# Side-chain choices for a minibinder against a LuxR family regulator

The surface covered by this binder lay on a LuxR family transcriptional regulator from Streptomyces, possibly a single domain of the full protein. It took in the target's N-terminal tail, a short loop and parts of several helices, mixing leucines and exposed backbone with charged side chains.

Target sequence: MLGGAVHDPRGIGTLTERERQVLALLGQGLANRVIARRLGIVERTAKAHVASIVEKLGVSSRLEAALMAHLHHELLCPRETVPTDTSPRANGRHLQRGC

The binder was a three-helix miniprotein of 94 residues.

Starting sequence: SDAEAEAGIYATNRDIAVFVYLSYGNLDKISAGDKEENKKIALKLVKQLKKYMKEIDEVMEDDSLDSKQMLKKGMKVLAKLRKLLKKIIALANQ

Here is the predicted structure of the unmutated complex.
């Protein structure tokens, strides 16, 4: 299976809480400087987390880590609450199940 | 502006991830099939997919690029990946 490591979520359990937060943001397709801004860290630190995540997950690239986050987002659904600026009818808070 | 470029980068990377995911799924479908000629063609397409995946990683990790440059390069990779995905889907549906 092409990208076999991407389908194996076992490495996610080895990530620190900060690394899980970074991985979730990678799954959203965010650039390093945006990840850094969201987490209140410097860009260099965000890059170091990305490198550590790639290594710990056993994937071959940043893109594969992001894909893994997308496929297994229910394991990573951080409590990162996106402030809703939308209509009150929008029930985006059900992200836990539909992440 | 930088804010617009960052938003574009975000959207481009999401599209790239989707196209890679769909490419993997369709390549797996070809590999599970019984058409040996298509499996050989798929191996070439896998190499091209990996090349494009490396290209986007290099763009995203290149500290010398500003946001507009990063977006421009990312969009070029996305266009290549879109064409590749069409080929993969067509082969998977033969």
């Amino acid at each position: 299976m092409l990208g076999g490591a991407v389908h194996d979520p076992r490495g996610i359990g080895t990530l620190t809480e900060r690394e899980r937060q970074v991985l979730a943001l990678l799954g959203q397709g965010l650039a390093n400087r945006v990840i850094a801004r969201r987490l209140g860290i410097v860009e260099r630190t965000a890059k170091a987390h990305v490198a550590s995540i790639v290594e710990k997950l056993g994937v071959s690239s940043r893109l594969e880590a992001a894909l893994m986050a997308h496929l297994h987002h229910e394991l990573l659904c951080p409590r990162e609450t996106v402030p809703t600026d939308t209509s009150p009818r929008a029930n985006g808070r059900h992200l836990q199940r539909g992440c | 502006s930088d804010a617009e470029a960052e938003a574009g980068i975000y959207a481009t990377n999401r599209d790239i991830a989707v196209f890679v995911y769909l490419s993997y799924g369709n390549l797996d479908k070809i590999s599970a099939g019984d058409k040996e000629e298509n499996k050989k063609i798929a191996l070439k397409l896998v190499k091209q997919l990996k090349k494009y995946m490396k290209e986007i990683d290099e763009v995203m990790e290149d500290d010398s690029l500003d946001s507009k440059q990063m977006l421009k390069k990312g969009m070029k990779v996305l266009a290549k990946l879109r064409k590749l995905l069409k080929k993969i889907i067509a082969l998977a549906n033969q």

All structures and binding effects described here came from computation, and none was measured in an experiment. Each candidate was a mutation of the incumbent, the best design up to that point, and was compared with it.

## The middle of helix 2

The first candidate, M53G, removed a binder methionine that rested against target L63 and E64. The variant was predicted to bind about as well as the starting design, which remained the incumbent. Glycine only grazed target S61 and L63, while binder V20 came into contact with L63 and may have made up for the loss.

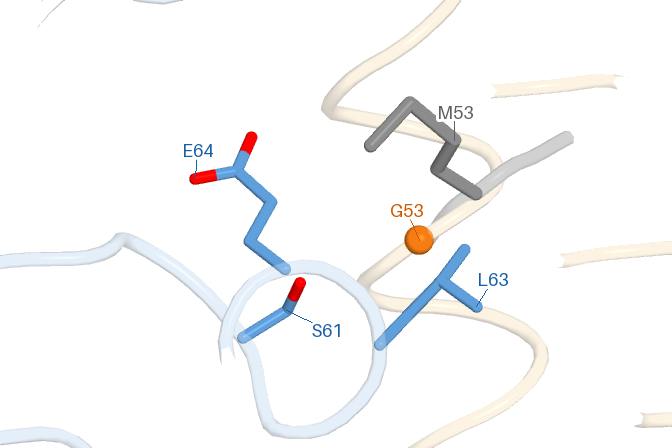
M53G beside target S61, L63 and E64, with the old side chain gray, the new one orange and target residues blue. In every panel, a dashed line is a polar contact in that particular model; a bond that most other predictions lack is treated as absent in the text.

D57N replaced an aspartate that lay against target S61 and R62 and hydrogen-bonded to the backbone of R62 and L63. Against the incumbent, it tied on predicted affinity and was not kept. Asparagine lost those hydrogen bonds and only brushed target S61 and R62, while binder E61 settled against R62. The bonds were apparently dispensable, or their loss was offset.

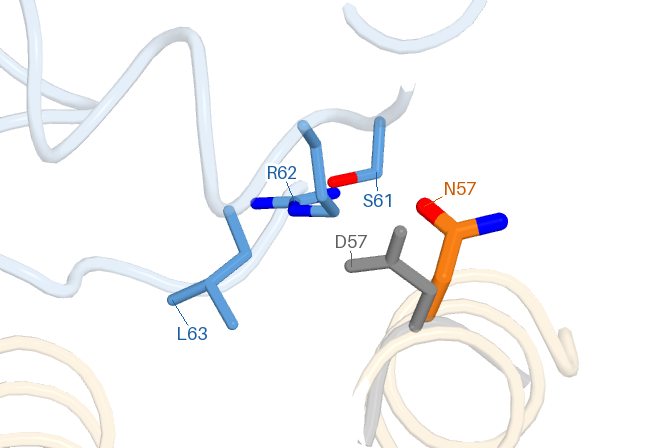
D57N with target S61, R62 and L63.

D57H put a histidine ring in place of the same backbone-bonding aspartate. Here the mutation kept modelled binding steady, and the incumbent stood. Histidine retained the contacts with target S61 and R62 and the bond to the R62 backbone. Elsewhere, binder Y24 reached target V6, binder E6 lost its salt bridge to target R33, and binder D28 lost its bond to target L2. Position 57 did not seem to require a negative charge.

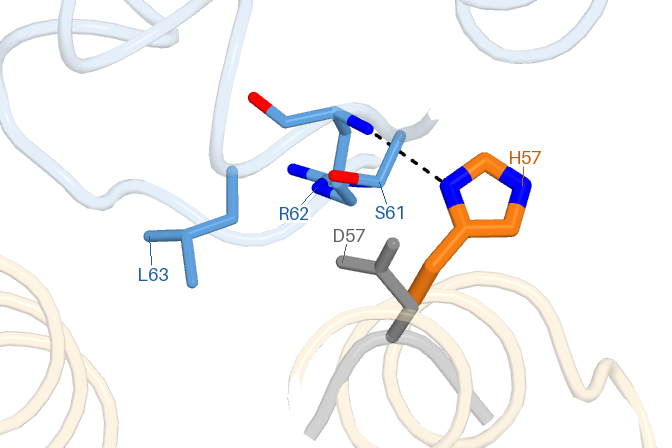
D57H with target S61, R62 and L63.

## The target's short loop and nearby basic residues

N13S shortened an asparagine in binder helix 1 that touched target G29 and hydrogen-bonded to its backbone. The variant was predicted to bind worse and was set aside. No dependable structure of the complex emerged, but serine may have been too short to reach the loop's backbone.

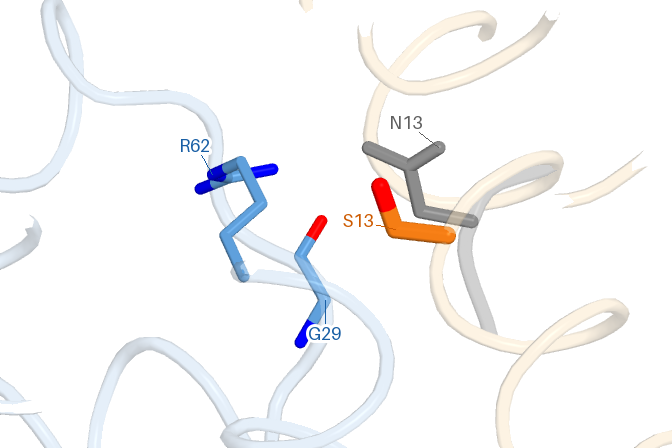
N13S near target G29 and R62.

In binder helix 3, S67Y exchanged a serine that hydrogen-bonded to target R33 for tyrosine. It matched the incumbent in computed affinity and was not adopted. The ring lay across target R33 and V34 and hydrogen-bonded to R37. Meanwhile binder E6 lost its salt bridge to target R33, and binder Y24 parted from target L67, so gains and losses plausibly cancelled.

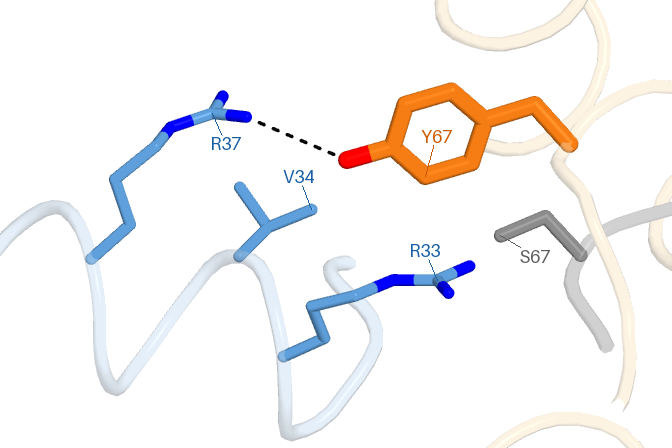
S67Y with target R33, V34 and R37.

M70V, in the same helix, replaced a methionine that only skimmed target R33. The mutation lowered predicted binding, so methionine stayed. The variant could not be placed reliably on the target, and so faint a contact did not explain the drop. Valine's branched side chain generally suits helices less well, which may have contributed.

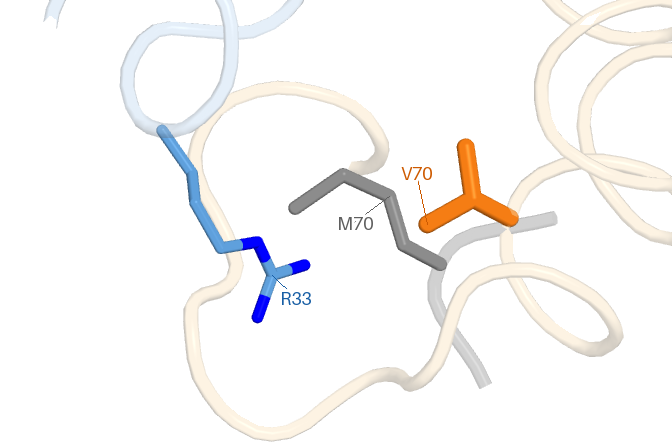
M70V near target R33.

E6M removed the charge from a helix 1 glutamate that touched target R33 and V34 and formed a salt bridge with R33. The variant was expected to bind worse than the incumbent and was dropped. Its contacts were uncertain, but a neutral methionine presumably complemented this arginine-bearing surface less well than an acid.

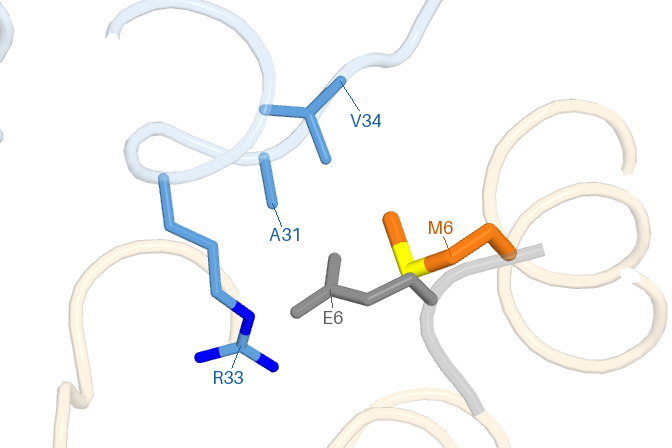
E6M near target A31, R33 and V34.

E6K reversed the charge of that glutamate beside target R33. Against the incumbent, it lost heavily on predicted affinity and was rejected. Although no trustworthy geometry was obtained, the order of acidic over neutral over basic suggested attraction turning into repulsion near target R33 and R37. Since earlier candidates had lost the R33 salt bridge and still tied, the local charge may have mattered more than that particular pairing.

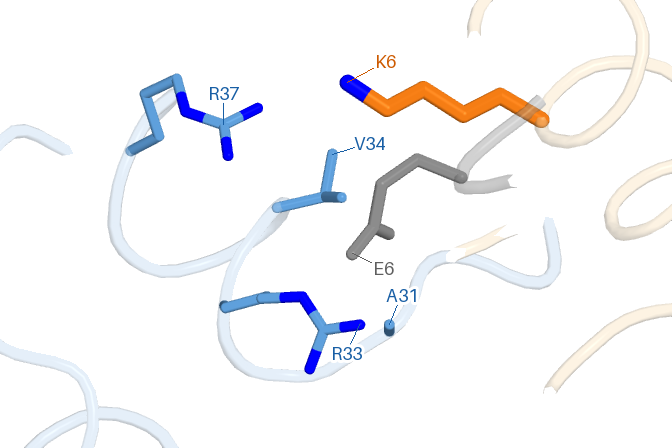
E6K near target A31, R33, V34 and R37.

E61G removed a helix 2 glutamate that formed a salt bridge with target R62. Here computed binding fell, and the glutamate was retained. The bound arrangement was unclear. Losing the charge pair was one likely cost, and glycine's tendency to loosen helices was another.

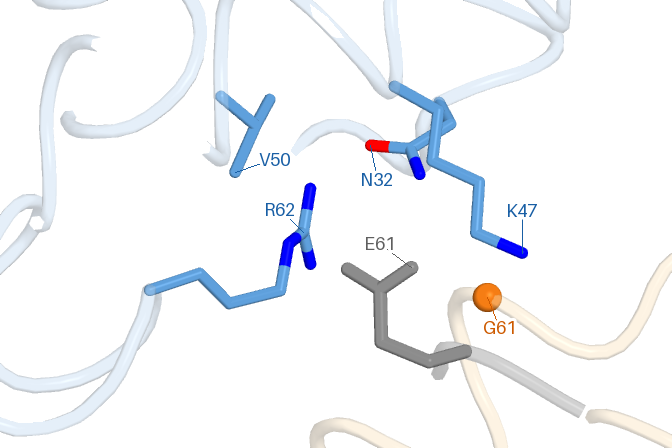
E61G near target N32, K47, V50 and R62.

## From the target's N-terminal tail to its short loop

V46K placed lysine where a helix 2 valine touched target L2. The variant was predicted to bind better and became the incumbent, so later candidates carried K46. Lysine also lay against target L2, as the hydrocarbon part of its side chain allows. With the same partner before and after, the contacts did not account for the gain.

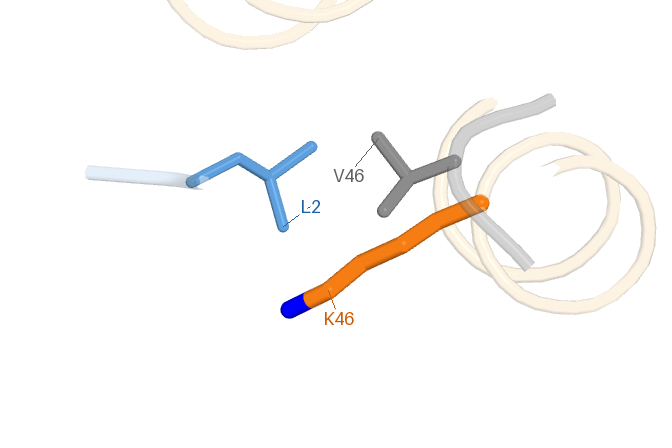
V46K with target L2.

Y24R replaced a helix 1 tyrosine that nestled against target L2, G3 and L67 and hydrogen-bonded to target E64. It fell far behind the new incumbent in modelled affinity and was discarded. No reliable complex was predicted. Arginine could in principle have paired with target E64, but it probably could not substitute for an aromatic ring among the leucines.

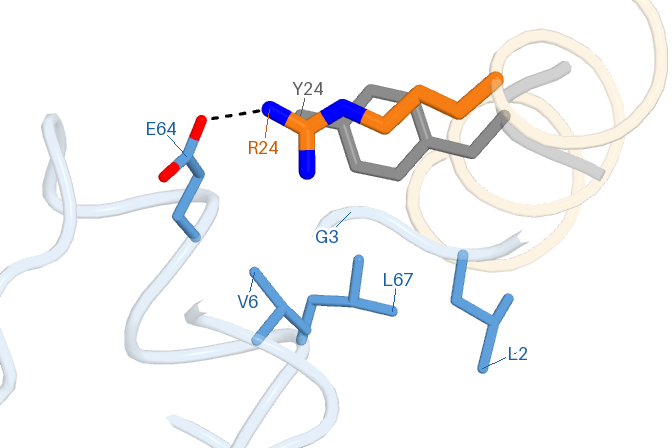
Y24R near target L2, G3, V6, E64 and L67.

M60L swapped a helix 2 methionine, in contact with target A31 and R62, for leucine. The mutation weakened predicted binding and was not kept. Leucine still met target R62 but no longer reached A31, and binder E6 lost touch with target V34. The site seemed to favor methionine's longer, unbranched shape, a reminder that hydrophobic residues of similar size are not always interchangeable.

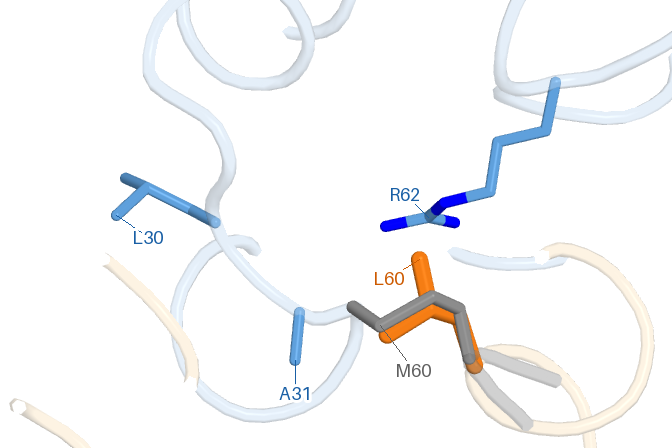
M60L with target L30, A31 and R62.

N13E put glutamate in place of the asparagine bonded to the backbone of target G29. The variant was predicted to bind far worse, and asparagine stayed. The new contacts could not be established. Unlike asparagine, a charged glutamate cannot donate a hydrogen bond, and it is costly to bury. Taken with N13S, this suggested a need for a neutral polar group of suitable length.

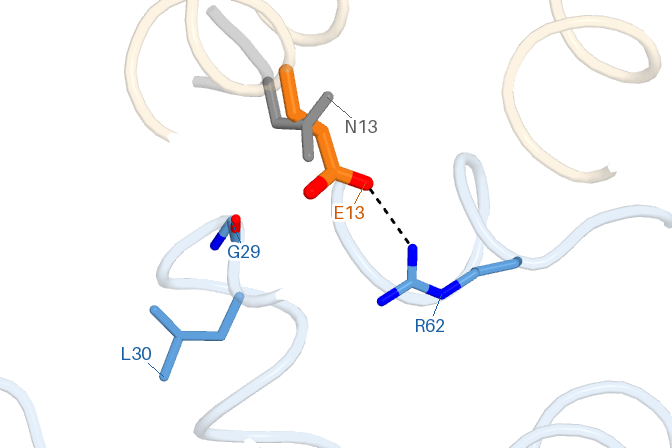
N13E near target G29, L30 and R62.

D28W replaced a helix 1 aspartate that, in the incumbent, touched target M1 and hydrogen-bonded to the backbone of target L2. It lost by a wide margin on computed affinity and was set aside, with no credible bound structure. D57H had tied without that hydrogen bond, so tryptophan's bulk beside the tail, or the missing charge, probably added to the cost.

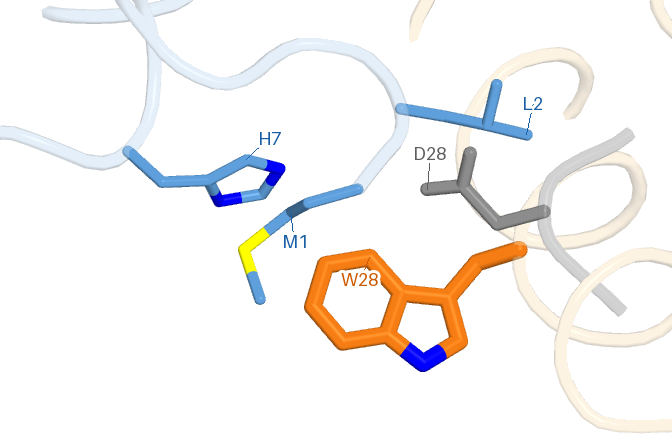
D28W near target M1, L2 and H7.

Y24N substituted a small amide for the tyrosine that contacted target L2, G3, E64 and L67. Here predicted binding dropped sharply, and the incumbent held. The binder's placement was again uncertain. With both a long cation and a short polar residue faring poorly, the likeliest common cause was loss of the ring's broad packing surface.

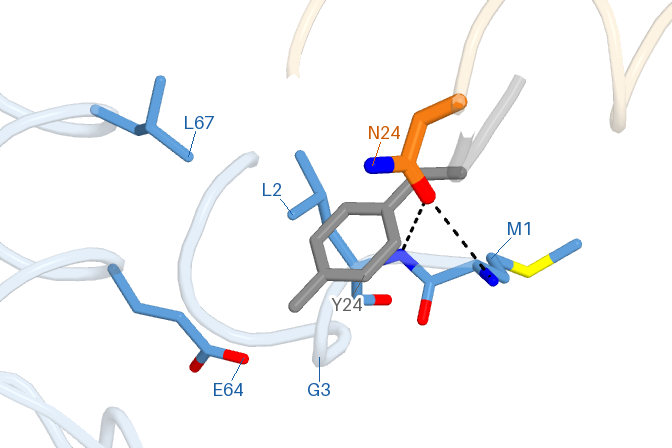
Y24N near target M1, L2, G3, E64 and L67.

## Along helix 1 and across to helix 2

A17F enlarged a helix 1 alanine that made only glancing contact with target L63 and L67. The variant was predicted to bind far better and became the incumbent, carrying V46K/A17F. The ring fitted against target G27, G29, L63, A66 and H70, apparently filling a largely nonpolar hollow that alanine had left empty.

Other contacts shifted too. Binder V20 met target L67, binder D28 met target L2, and binder E61 gained a salt bridge to target K47. Binder Y21 and M53 parted from target L67 and E64, respectively, and binder D57 lost its bond to the target R62 backbone.

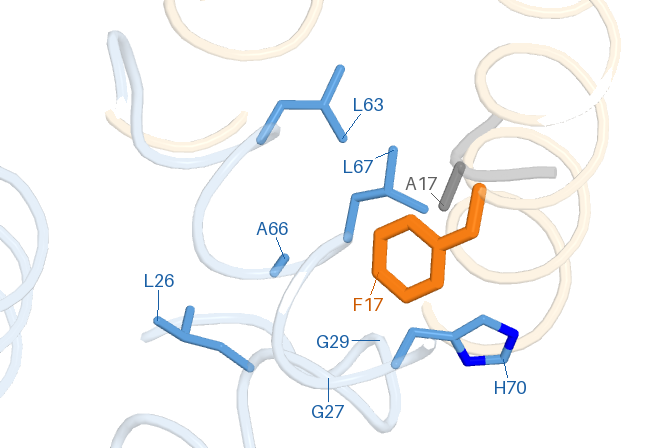
A17F with target L26, G27, G29, L63, A66, L67 and H70.

Y10A trimmed a helix 1 tyrosine that leaned on target Q28 and L30. Against the incumbent, it won on predicted affinity and was carried forward. Alanine sat against target G29, and binder R14 gained contact with target Q28 and H70. The smaller residue may have let the helix settle more comfortably against the loop, even though the tyrosine had made contacts of its own.

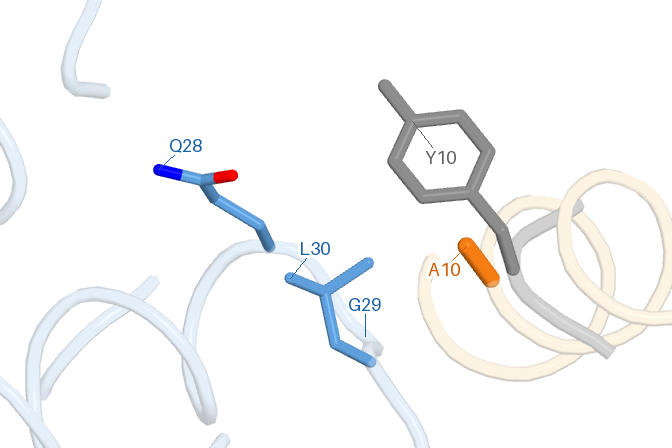
Y10A with target Q28, G29 and L30.

K46R exchanged the helix 2 lysine resting on target L2 for arginine. The mutation left modelled binding about level, and lysine was retained. Arginine touched the same leucine, suggesting that either long, basic side chain could serve.

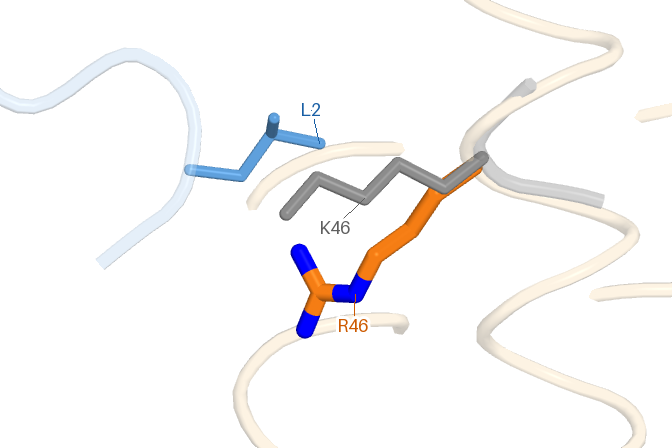
K46R with target L2.

V18T introduced a hydroxyl group at a helix 1 valine that had no consistent contact with the target. The variant was expected to bind about equally well, and the incumbent was unchanged. Threonine made no lasting contact either, which probably explained the indifference to a residue of similar shape.

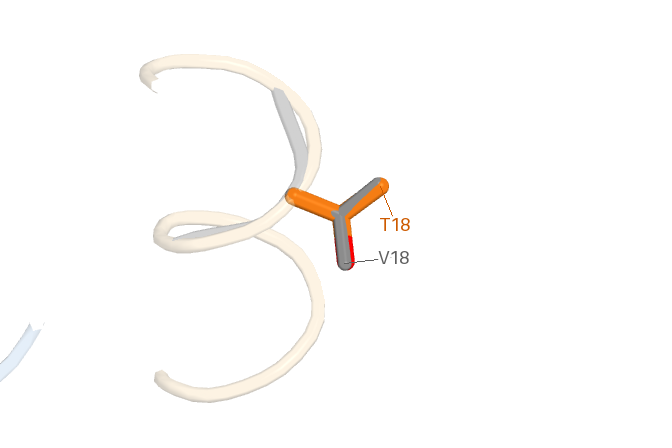
V18T, with no target residue close enough to be drawn.

## The interface as a whole

The best design was Y10A/A17F/V46K. It was predicted to bind far better than the starting design, and its interface was modelled with confidence.

Final sequence: SDAEAEAGIAATNRDIFVFVYLSYGNLDKISAGDKEENKKIALKLKKQLKKYMKEIDEVMEDDSLDSKQMLKKGMKVLAKLRKLLKKIIALANQ

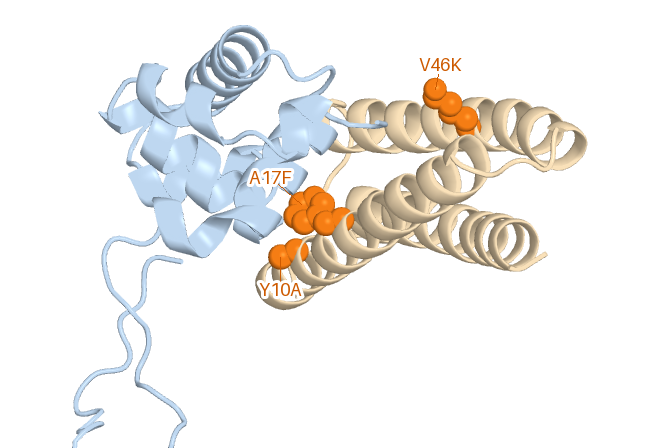
The final complex, with the target pale blue, the binder pale orange and side chains that differ from the start shown as orange spheres.

The predictions favored an interface built on two aromatic residues of binder helix 1: F17 between the target's short loop and its L63, A66, L67 and H70, and Y24 against target L2, G3 and L67 with a hydrogen bond to E64. Beside them, they favored compact polar residues facing exposed backbone, binder N13 at target G29 and binder D28 at target L2. Alanine was preferred to tyrosine at binder position 10, methionine to leucine at 60, and a long basic residue to valine at 46.

The target's basic patches were predicted to prefer acidic partners. In the final model, binder E6 paired with target R37, and binder E61 with target K47 and R62. Binder positions 18, 53, 57 and 67 tolerated the substitutions tried.

On these predictions, the binder changes most worth avoiding were a positive charge at 6, an acid at 13, loss of the aromatic ring at 24 and a bulky tryptophan at 28. Methionine at 6, serine at 13, leucine at 60, glycine at 61 and valine at 70 carried smaller but clear predicted costs.